Side-chain substitutions in a minibinder against a Mycobacteriaceae ABM domain-containing protein

Target, an ABM domain-containing protein from Mycobacteriaceae: MTVTVILELRFKPDEVAAGRELMGRALQDTRAFDGNVRTDVLVDEDDEAHWLVYEIWETVEHDQAYRAFRAGEGKLTQLPPLLAAPPVKTRYVTSDI

Starting design, an 81-residue minibinder: SPAARRAQQAYLDRWEIQEQRSQLASTARRMRSLRRRMRTAGRGDRRELRRRFNFLAATYNRLLRIHRAALRRIARRYAQQ

Structure prediction before any mutation:
């Protein structure tokens, strides 16, 4: 069963360009990671510093292995200093509605 | 300021540990769910559920090593103040 993860990022206004560069590189790893079905960056049309990273994973197990990668060898140590607030991550299942 | 930088570092340390604990709890919860399902599964389904369980166990052990290392690193940072 696929799962959807939404990662909300709020950048400091003067760090958006750095955020684009960093996340551009980071998401190459994400899209290549085993089980990633797709990953898109959605930018708030009224606030370029407010993003949703929209991810679909084949299984919860794949998502959790990816999170372990980002907790360890894939850690994005350069990301937190660019943010105005902590990231918010939420996992969803697809409804049959 | 030095005080602002220290506060930010403490905040980031807490966020890292909380995230790791959340990931460990979520992984453990999924492993328990798979184990419950294995109790009533037929042979073919049980084999697949066991594979998924074992995959998560490896993930859990990796997360636990990361978490323990982070706790040691953070403890050292504040012991040297």
């Amino acid at each position: 069963m696929t799962v959807t993860v939404i990662l909300e990022l709020r950048f400091k206004p003067d760090e958006v360009a750095a955020g684009r560069e960093l996340m551009g590189r980071a998401l190459q790893d994400t899209r290549a990671f085993d089980g990633n079905v797709r990953t898109d960056v959605l930018v708030d049309e009224d606030d370029e510093a407010h993003w949703l990273v929209y991810e679909i994973w084949e299984t919860v197990e794949h998502d959790q292995a990816y999170r372990a990668f980002r907790a360890g060898e894939g850690k994005l140590t350069q990301l937190p200093p660019l943010l105005a607030a902590p990231p918010v991550k939420t996992r969803y299942v697809t409804s049959d509605i | 300021s030095p005080a602002a930088r220290r506060a930010q570092q403490a905040y980031l340390d807490r966020w890292e540990i909380q995230e790791q604990r959340s990931q460990l709890a979520s992984t453990a919860r999924r492993m328990r769910s798979l184990r419950r399902r294995m109790r009533t599964a037929g042979r073919g389904d049980r084999r697949e559920l066991r594979r998924r369980f074992n995959f998560l166990a490896a993930t859990y052990n990796r997360l636990l090593r990361i978490h323990r290392a982070a706790l040691r690193r953070i403890a050292r940072r504040y012991a040297q103040q």

The site centred on the target helix that carries V60, E61, Q64, A65, R67, A68 and A71, along with the following loop and R91 on a nearby strand. The binder met it with two helices. In the starting design, helix 1 stretched from the target's P80, P86 and P87 to its Q64 and V60, while helix 2 ran from the target's E61 to its G72 and K75.

All structures and effects on binding described here came from computation, not from measurement. Each candidate carried one substitution in the binder and was compared with the current lead, which at first was the starting design.

1. E19K reversed the charge of a helix 1 glutamate that formed a salt bridge with the target's K89. The substitution was expected to hurt and was dropped. The model could not place this candidate on the target with confidence, so its contacts were unknown. A lysine facing another lysine may have turned an attraction into a repulsion.

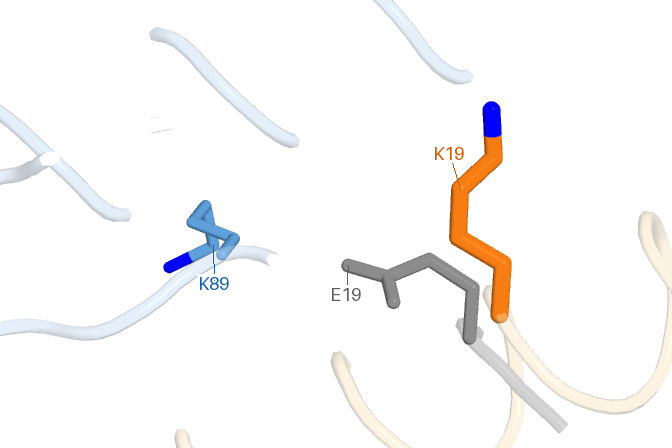
E19K beside the target's K89, with the old side chain in gray, the new one in orange and target residues in blue. In every panel, a dashed line is a polar contact in that particular model; the text goes by what most predictions agree on, which may be fewer bonds.

2. On helix 2, R52E replaced an arginine that lay against the target's E61 and made a salt bridge to it. By the model, this candidate was far less likely to bind, and R52 stayed. No reliable arrangement of the complex emerged. The likely cost was twofold: the arginine's contact was removed, and a negative charge was brought toward an acidic residue.

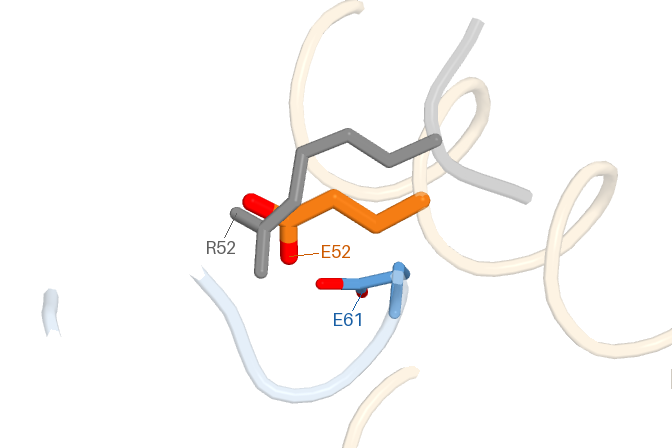
R52E and the target's E61.

3. S26 on helix 1 was hydrogen-bonded to the target's Q64 and R91, with a backbone hydrogen bond to Q64 as well, and S26D made it an aspartate. The candidate was superior by the score and became the current lead. D26 kept a hydrogen bond to Q64 and formed a salt bridge with R91. Its longer polar side chain probably gave a firmer hold on that arginine than the serine hydroxyl had.

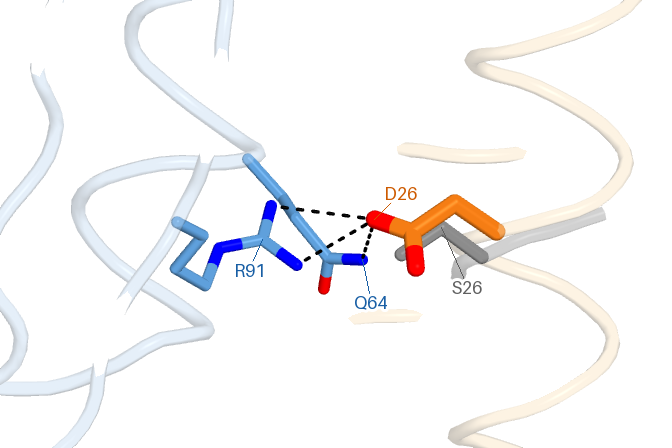
S26D with the target's Q64 and R91.

4. L63Y put an aromatic ring in place of a helix 2 leucine that rested on the target's A68. Predicted binding was about the same, so the leucine was retained. The tyrosine spread across the target's R67, A68 and A71. That the broader contact brought no gain suggested that leucine already supplied the nonpolar cover useful at this position.

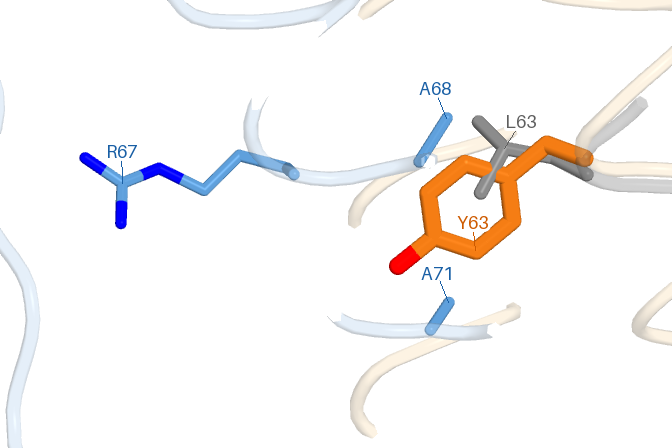
L63Y with the target's R67, A68 and A71.

5. R52N exchanged the arginine paired with the target's E61 for a short, neutral amide. This was expected to be a much weaker binder and was set aside. The asparagine only grazed E61, and the salt bridge was gone. Read with R52E, the result implied that avoiding repulsion was not enough, and that the position depended on the arginine's reach, its positive charge or both.

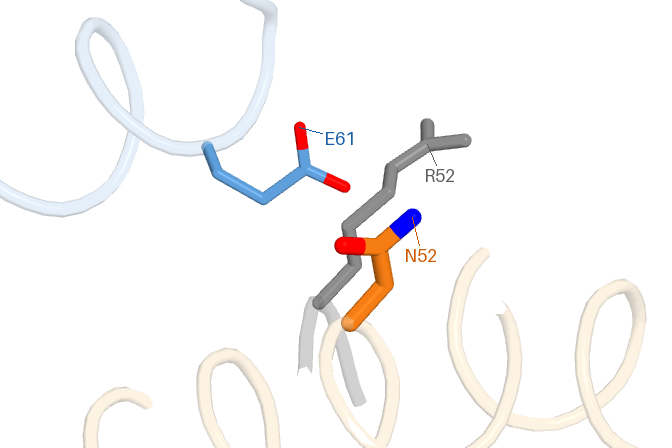
R52N near the target's E61.

6. F55N removed a helix 2 ring that sat against the target's E61 and A65. The candidate was inferior by the score, and the current lead was unchanged. N55 made no lasting contact with the target. The phenylalanine had presumably covered the alanine methyl group and the hydrocarbon part of the glutamate, which a small polar residue could not do.

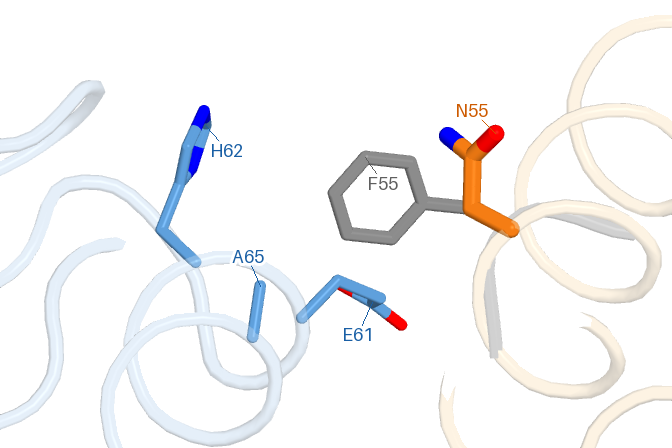
F55N with the target's E61, H62 and A65.

7. D26Q put a longer, uncharged side chain where aspartate had bonded to the target's Q64 and R91. The two designs were roughly level by the score, and D26 was kept. The glutamine lay against R91 and hydrogen-bonded to it. Elsewhere, the binder's T27 and R30 gained hydrogen bonds to Q64, R30 gained a salt bridge with the target's D63, and the binder's W15 left the target's P86. A negative charge thus seemed dispensable if R91 was still well engaged, although the neighbouring bonds may have compensated.

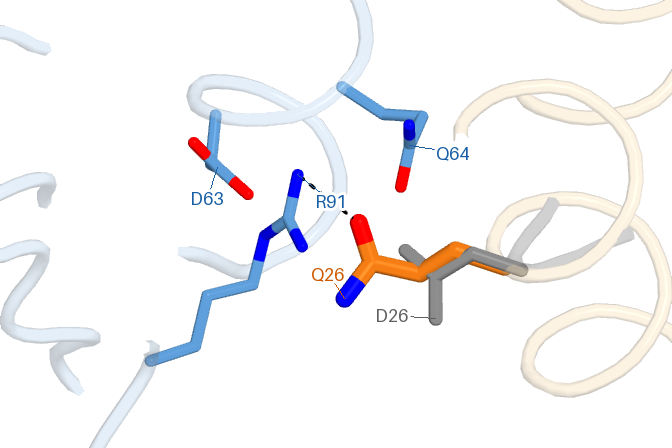
D26Q among the target's D63, Q64 and R91.

8. T27 on helix 1 made only glancing contact with the target's Q64, and T27R gave it a long, positive side chain. The substitution was expected to hurt badly and was not carried forward. The model found no dependable binding position for the candidate. Crowding against the target helix or repulsion from the target's R67 could have been responsible, but neither could be confirmed.

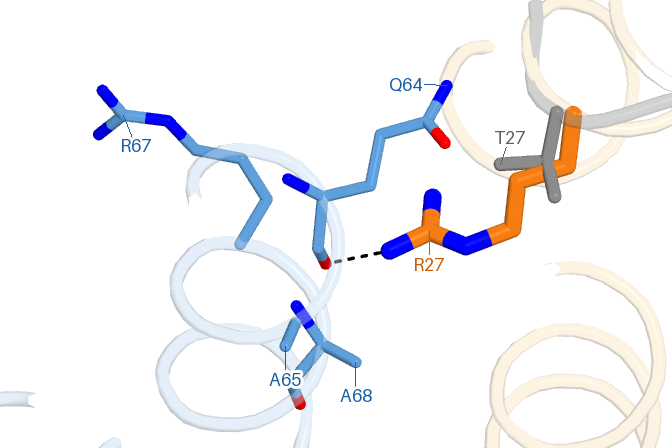
T27R with the target's Q64, A65, R67 and A68.

9. T27I changed the same threonine, at the edge of the target's Q64, to a branched hydrocarbon. By the model this candidate was more likely to bind, and it became the current lead, carrying D26 and I27. The isoleucine settled against Q64. Meanwhile the binder's W15, Q23 and T59 lost their close contacts with the target's P86, R67 and Q64, respectively. A compact nonpolar group along the glutamine side chain apparently outweighed those losses.

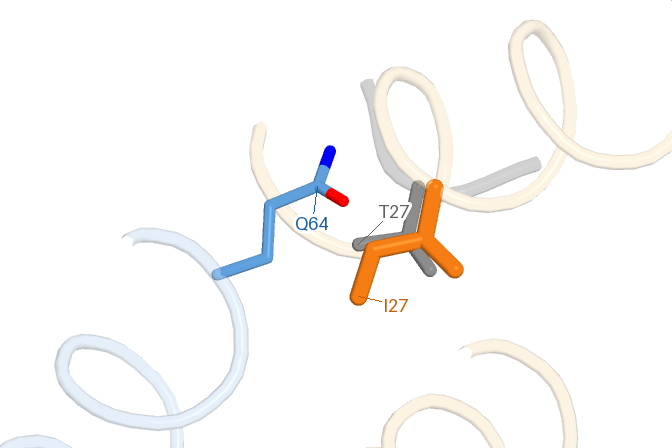
T27I beside the target's Q64.

10. L56K introduced a positive charge at a helix 2 leucine that leaned on the target's E61. The result was far inferior by the score, so L56 remained. The predicted complex was too uncertain for contacts to be read. A lysine might in principle have paired with E61, but the outcome suggested that the position needed nonpolar packing, perhaps because a charge there would have been costly to remove from water.

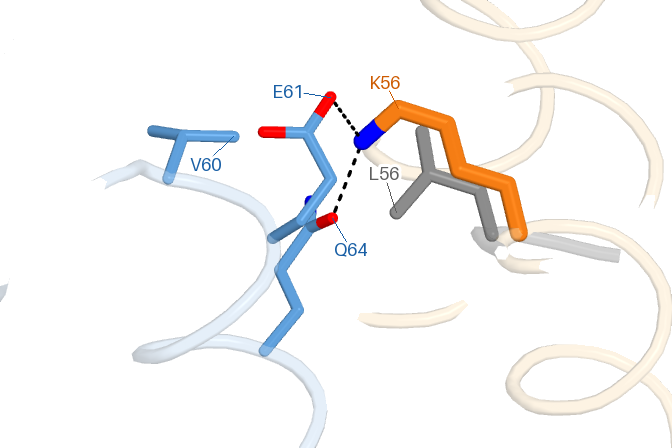
L56K with the target's V60, E61 and Q64.

11. T59I enlarged a helix 2 threonine that lightly brushed the target's Q64, A65 and A68. The candidate was expected to be a weaker binder, and the threonine was kept. I59 fitted more closely against Q64 and A65, so the contacts did not explain the decline. The same exchange of threonine for isoleucine had therefore produced opposite predictions at two positions beside Q64.

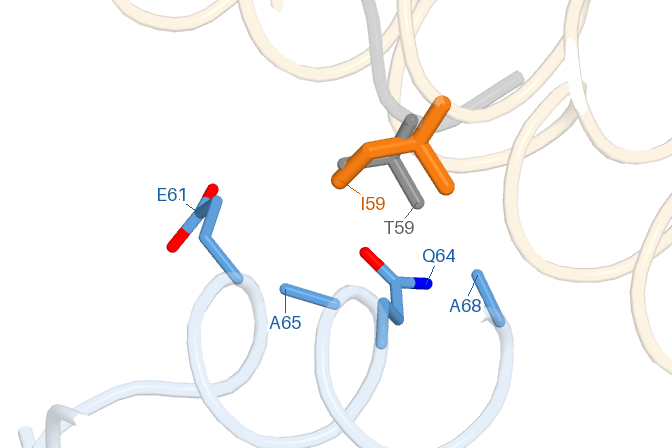
T59I with the target's E61, Q64, A65 and A68.

12. Y11F took the hydroxyl off a helix 1 tyrosine that lay on the target's P86. It was expected neither to help nor to hurt appreciably, and Y11 stayed. The phenylalanine held the same contact with P86, which suggested that the ring made this contact and the hydroxyl added little.

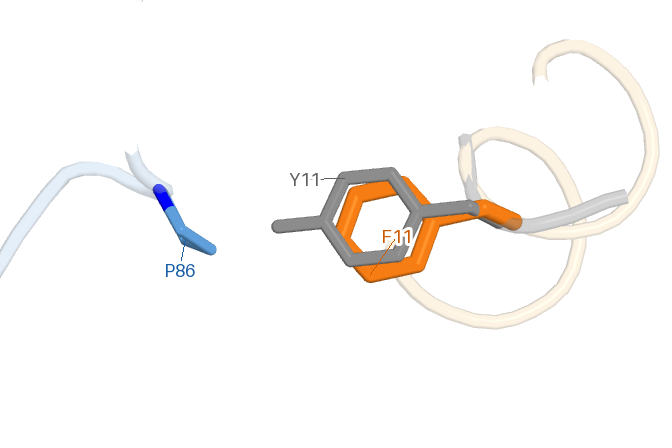
Y11F next to the target's P86.

13. D26T placed a short, branched alcohol where the aspartate had a hydrogen bond to the target's Q64 and a salt bridge with its R91. Binding became far less likely by the model, and the candidate was discarded. Threonine scarcely reached either partner. Across serine, aspartate, glutamine and threonine, the simplest reading was that position 26 favored a polar group extended far enough to engage R91 firmly.

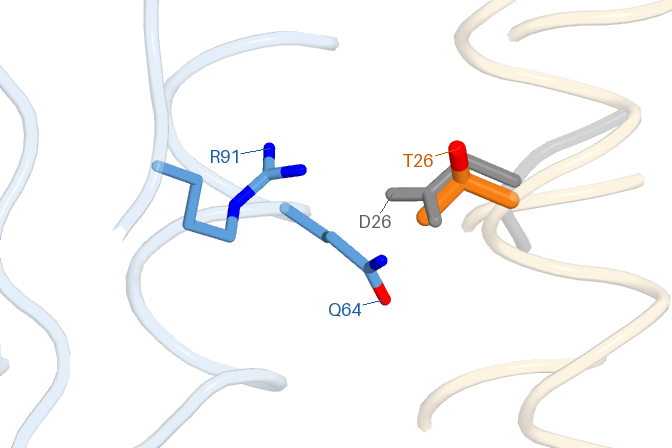
D26T with the target's Q64 and R91.

14. S33A altered a helix 1 serine that had no consistent contact with the target. The candidate was about as likely to bind as the current lead, by the model, and was not adopted. The alanine also stayed clear of the target. Alanine generally suits a helix better than serine, but any such benefit did not show here.

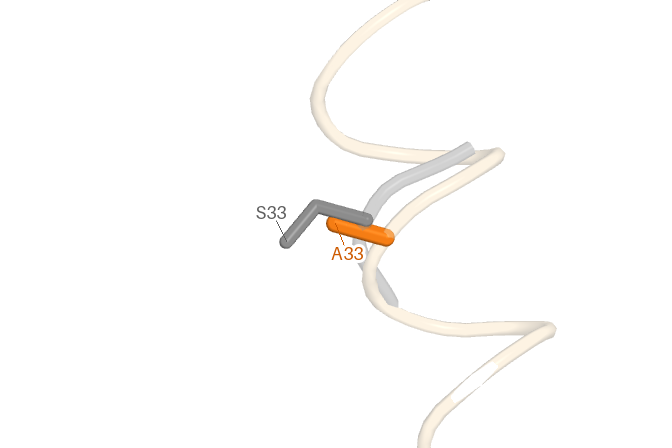
S33A, with no target residue close enough to be drawn.

15. Q23V put a small nonpolar side chain in place of a helix 1 glutamine that, in the current lead, only skimmed the target's R67, A68 and A71. This candidate was expected to be a much stronger binder and took over as the current lead. V23 nestled against those same residues, probably because the alanine methyl groups and the arginine's hydrocarbon stem suited valine better than a flexible amide. Other contacts shifted too and may have contributed. The binder's Y11 moved from the target's P86 to P80, its L12 reached the target's P81, and its E16 traded a salt bridge with the target's K75 for simple packing. The binder's R30 also no longer sat near the like charge of the target's R91.

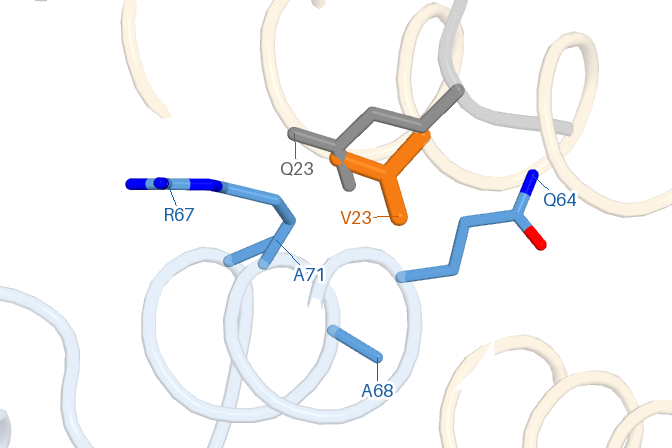
Q23V with the target's Q64, R67, A68 and A71.

16. L63K put a lysine at the helix 2 leucine that by then covered the target's A68 and A71. The substitution was expected to hurt severely, and L63 was retained. The model gave no trustworthy placement for this candidate. Since tyrosine had been tolerated here, size was a less likely cause than a positive charge facing nonpolar alanines near the target's R67.

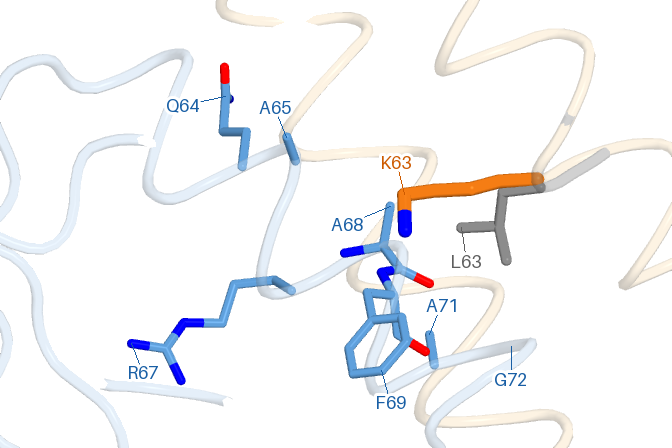
L63K laid onto the earlier design's pose, with target residues including R67, A68, A71 and G72.

The best design overall was candidate 15, which combined Q23V, S26D and T27I. It was far superior to the starting design by the score, and its interface was predicted with confidence.

Final design: SPAARRAQQAYLDRWEIQEQRSVLADIARRMRSLRRRMRTAGRGDRRELRRRFNFLAATYNRLLRIHRAALRRIARRYAQQ

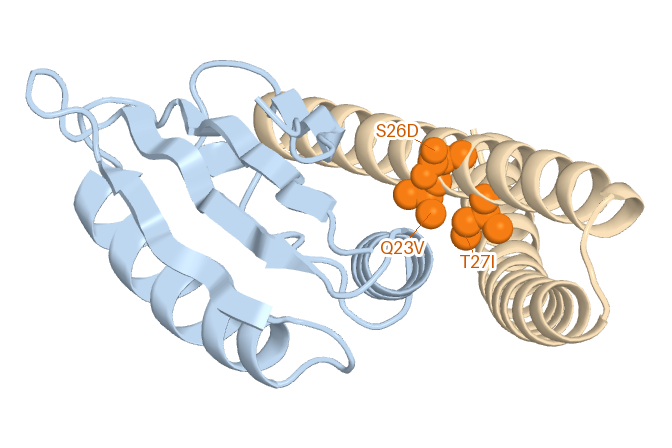
The whole final complex, with the target in pale blue, the binder in pale orange and the side chains that differ from the start as orange spheres.

Taken together, the predictions favored a binder that laid nonpolar side chains along the target helix from E61 to A71 and held the target's R91 with a polar one. On helix 1, that meant a compact hydrophobic residue at position 23 against the target's R67, A68 and A71, isoleucine at 27 against Q64, and aspartate at 26 reaching R91, with glutamine about as good where it was tried. On helix 2, it meant arginine at 52 beside the target's E61, although the final model showed packing there without the earlier salt bridge. It also meant hydrophobic residues at 55 and 56 over the target's E61, Q64 and A65, and leucine or tyrosine at 63 over A68 and A71. Further along, the binder's Y11, L12 and W15 gathered on the target's P80, though that arrangement was not itself tested.

The predictions went against positive charges at binder positions 19, 27, 56 and 63, glutamate or asparagine at 52, asparagine at 55, threonine at 26 and isoleucine at 59. They did not reward added contact for its own sake. The nonpolar gains came at positions 23 and 27, where a loosely placed polar residue gave way to a compact branched hydrocarbon that fitted the target helix.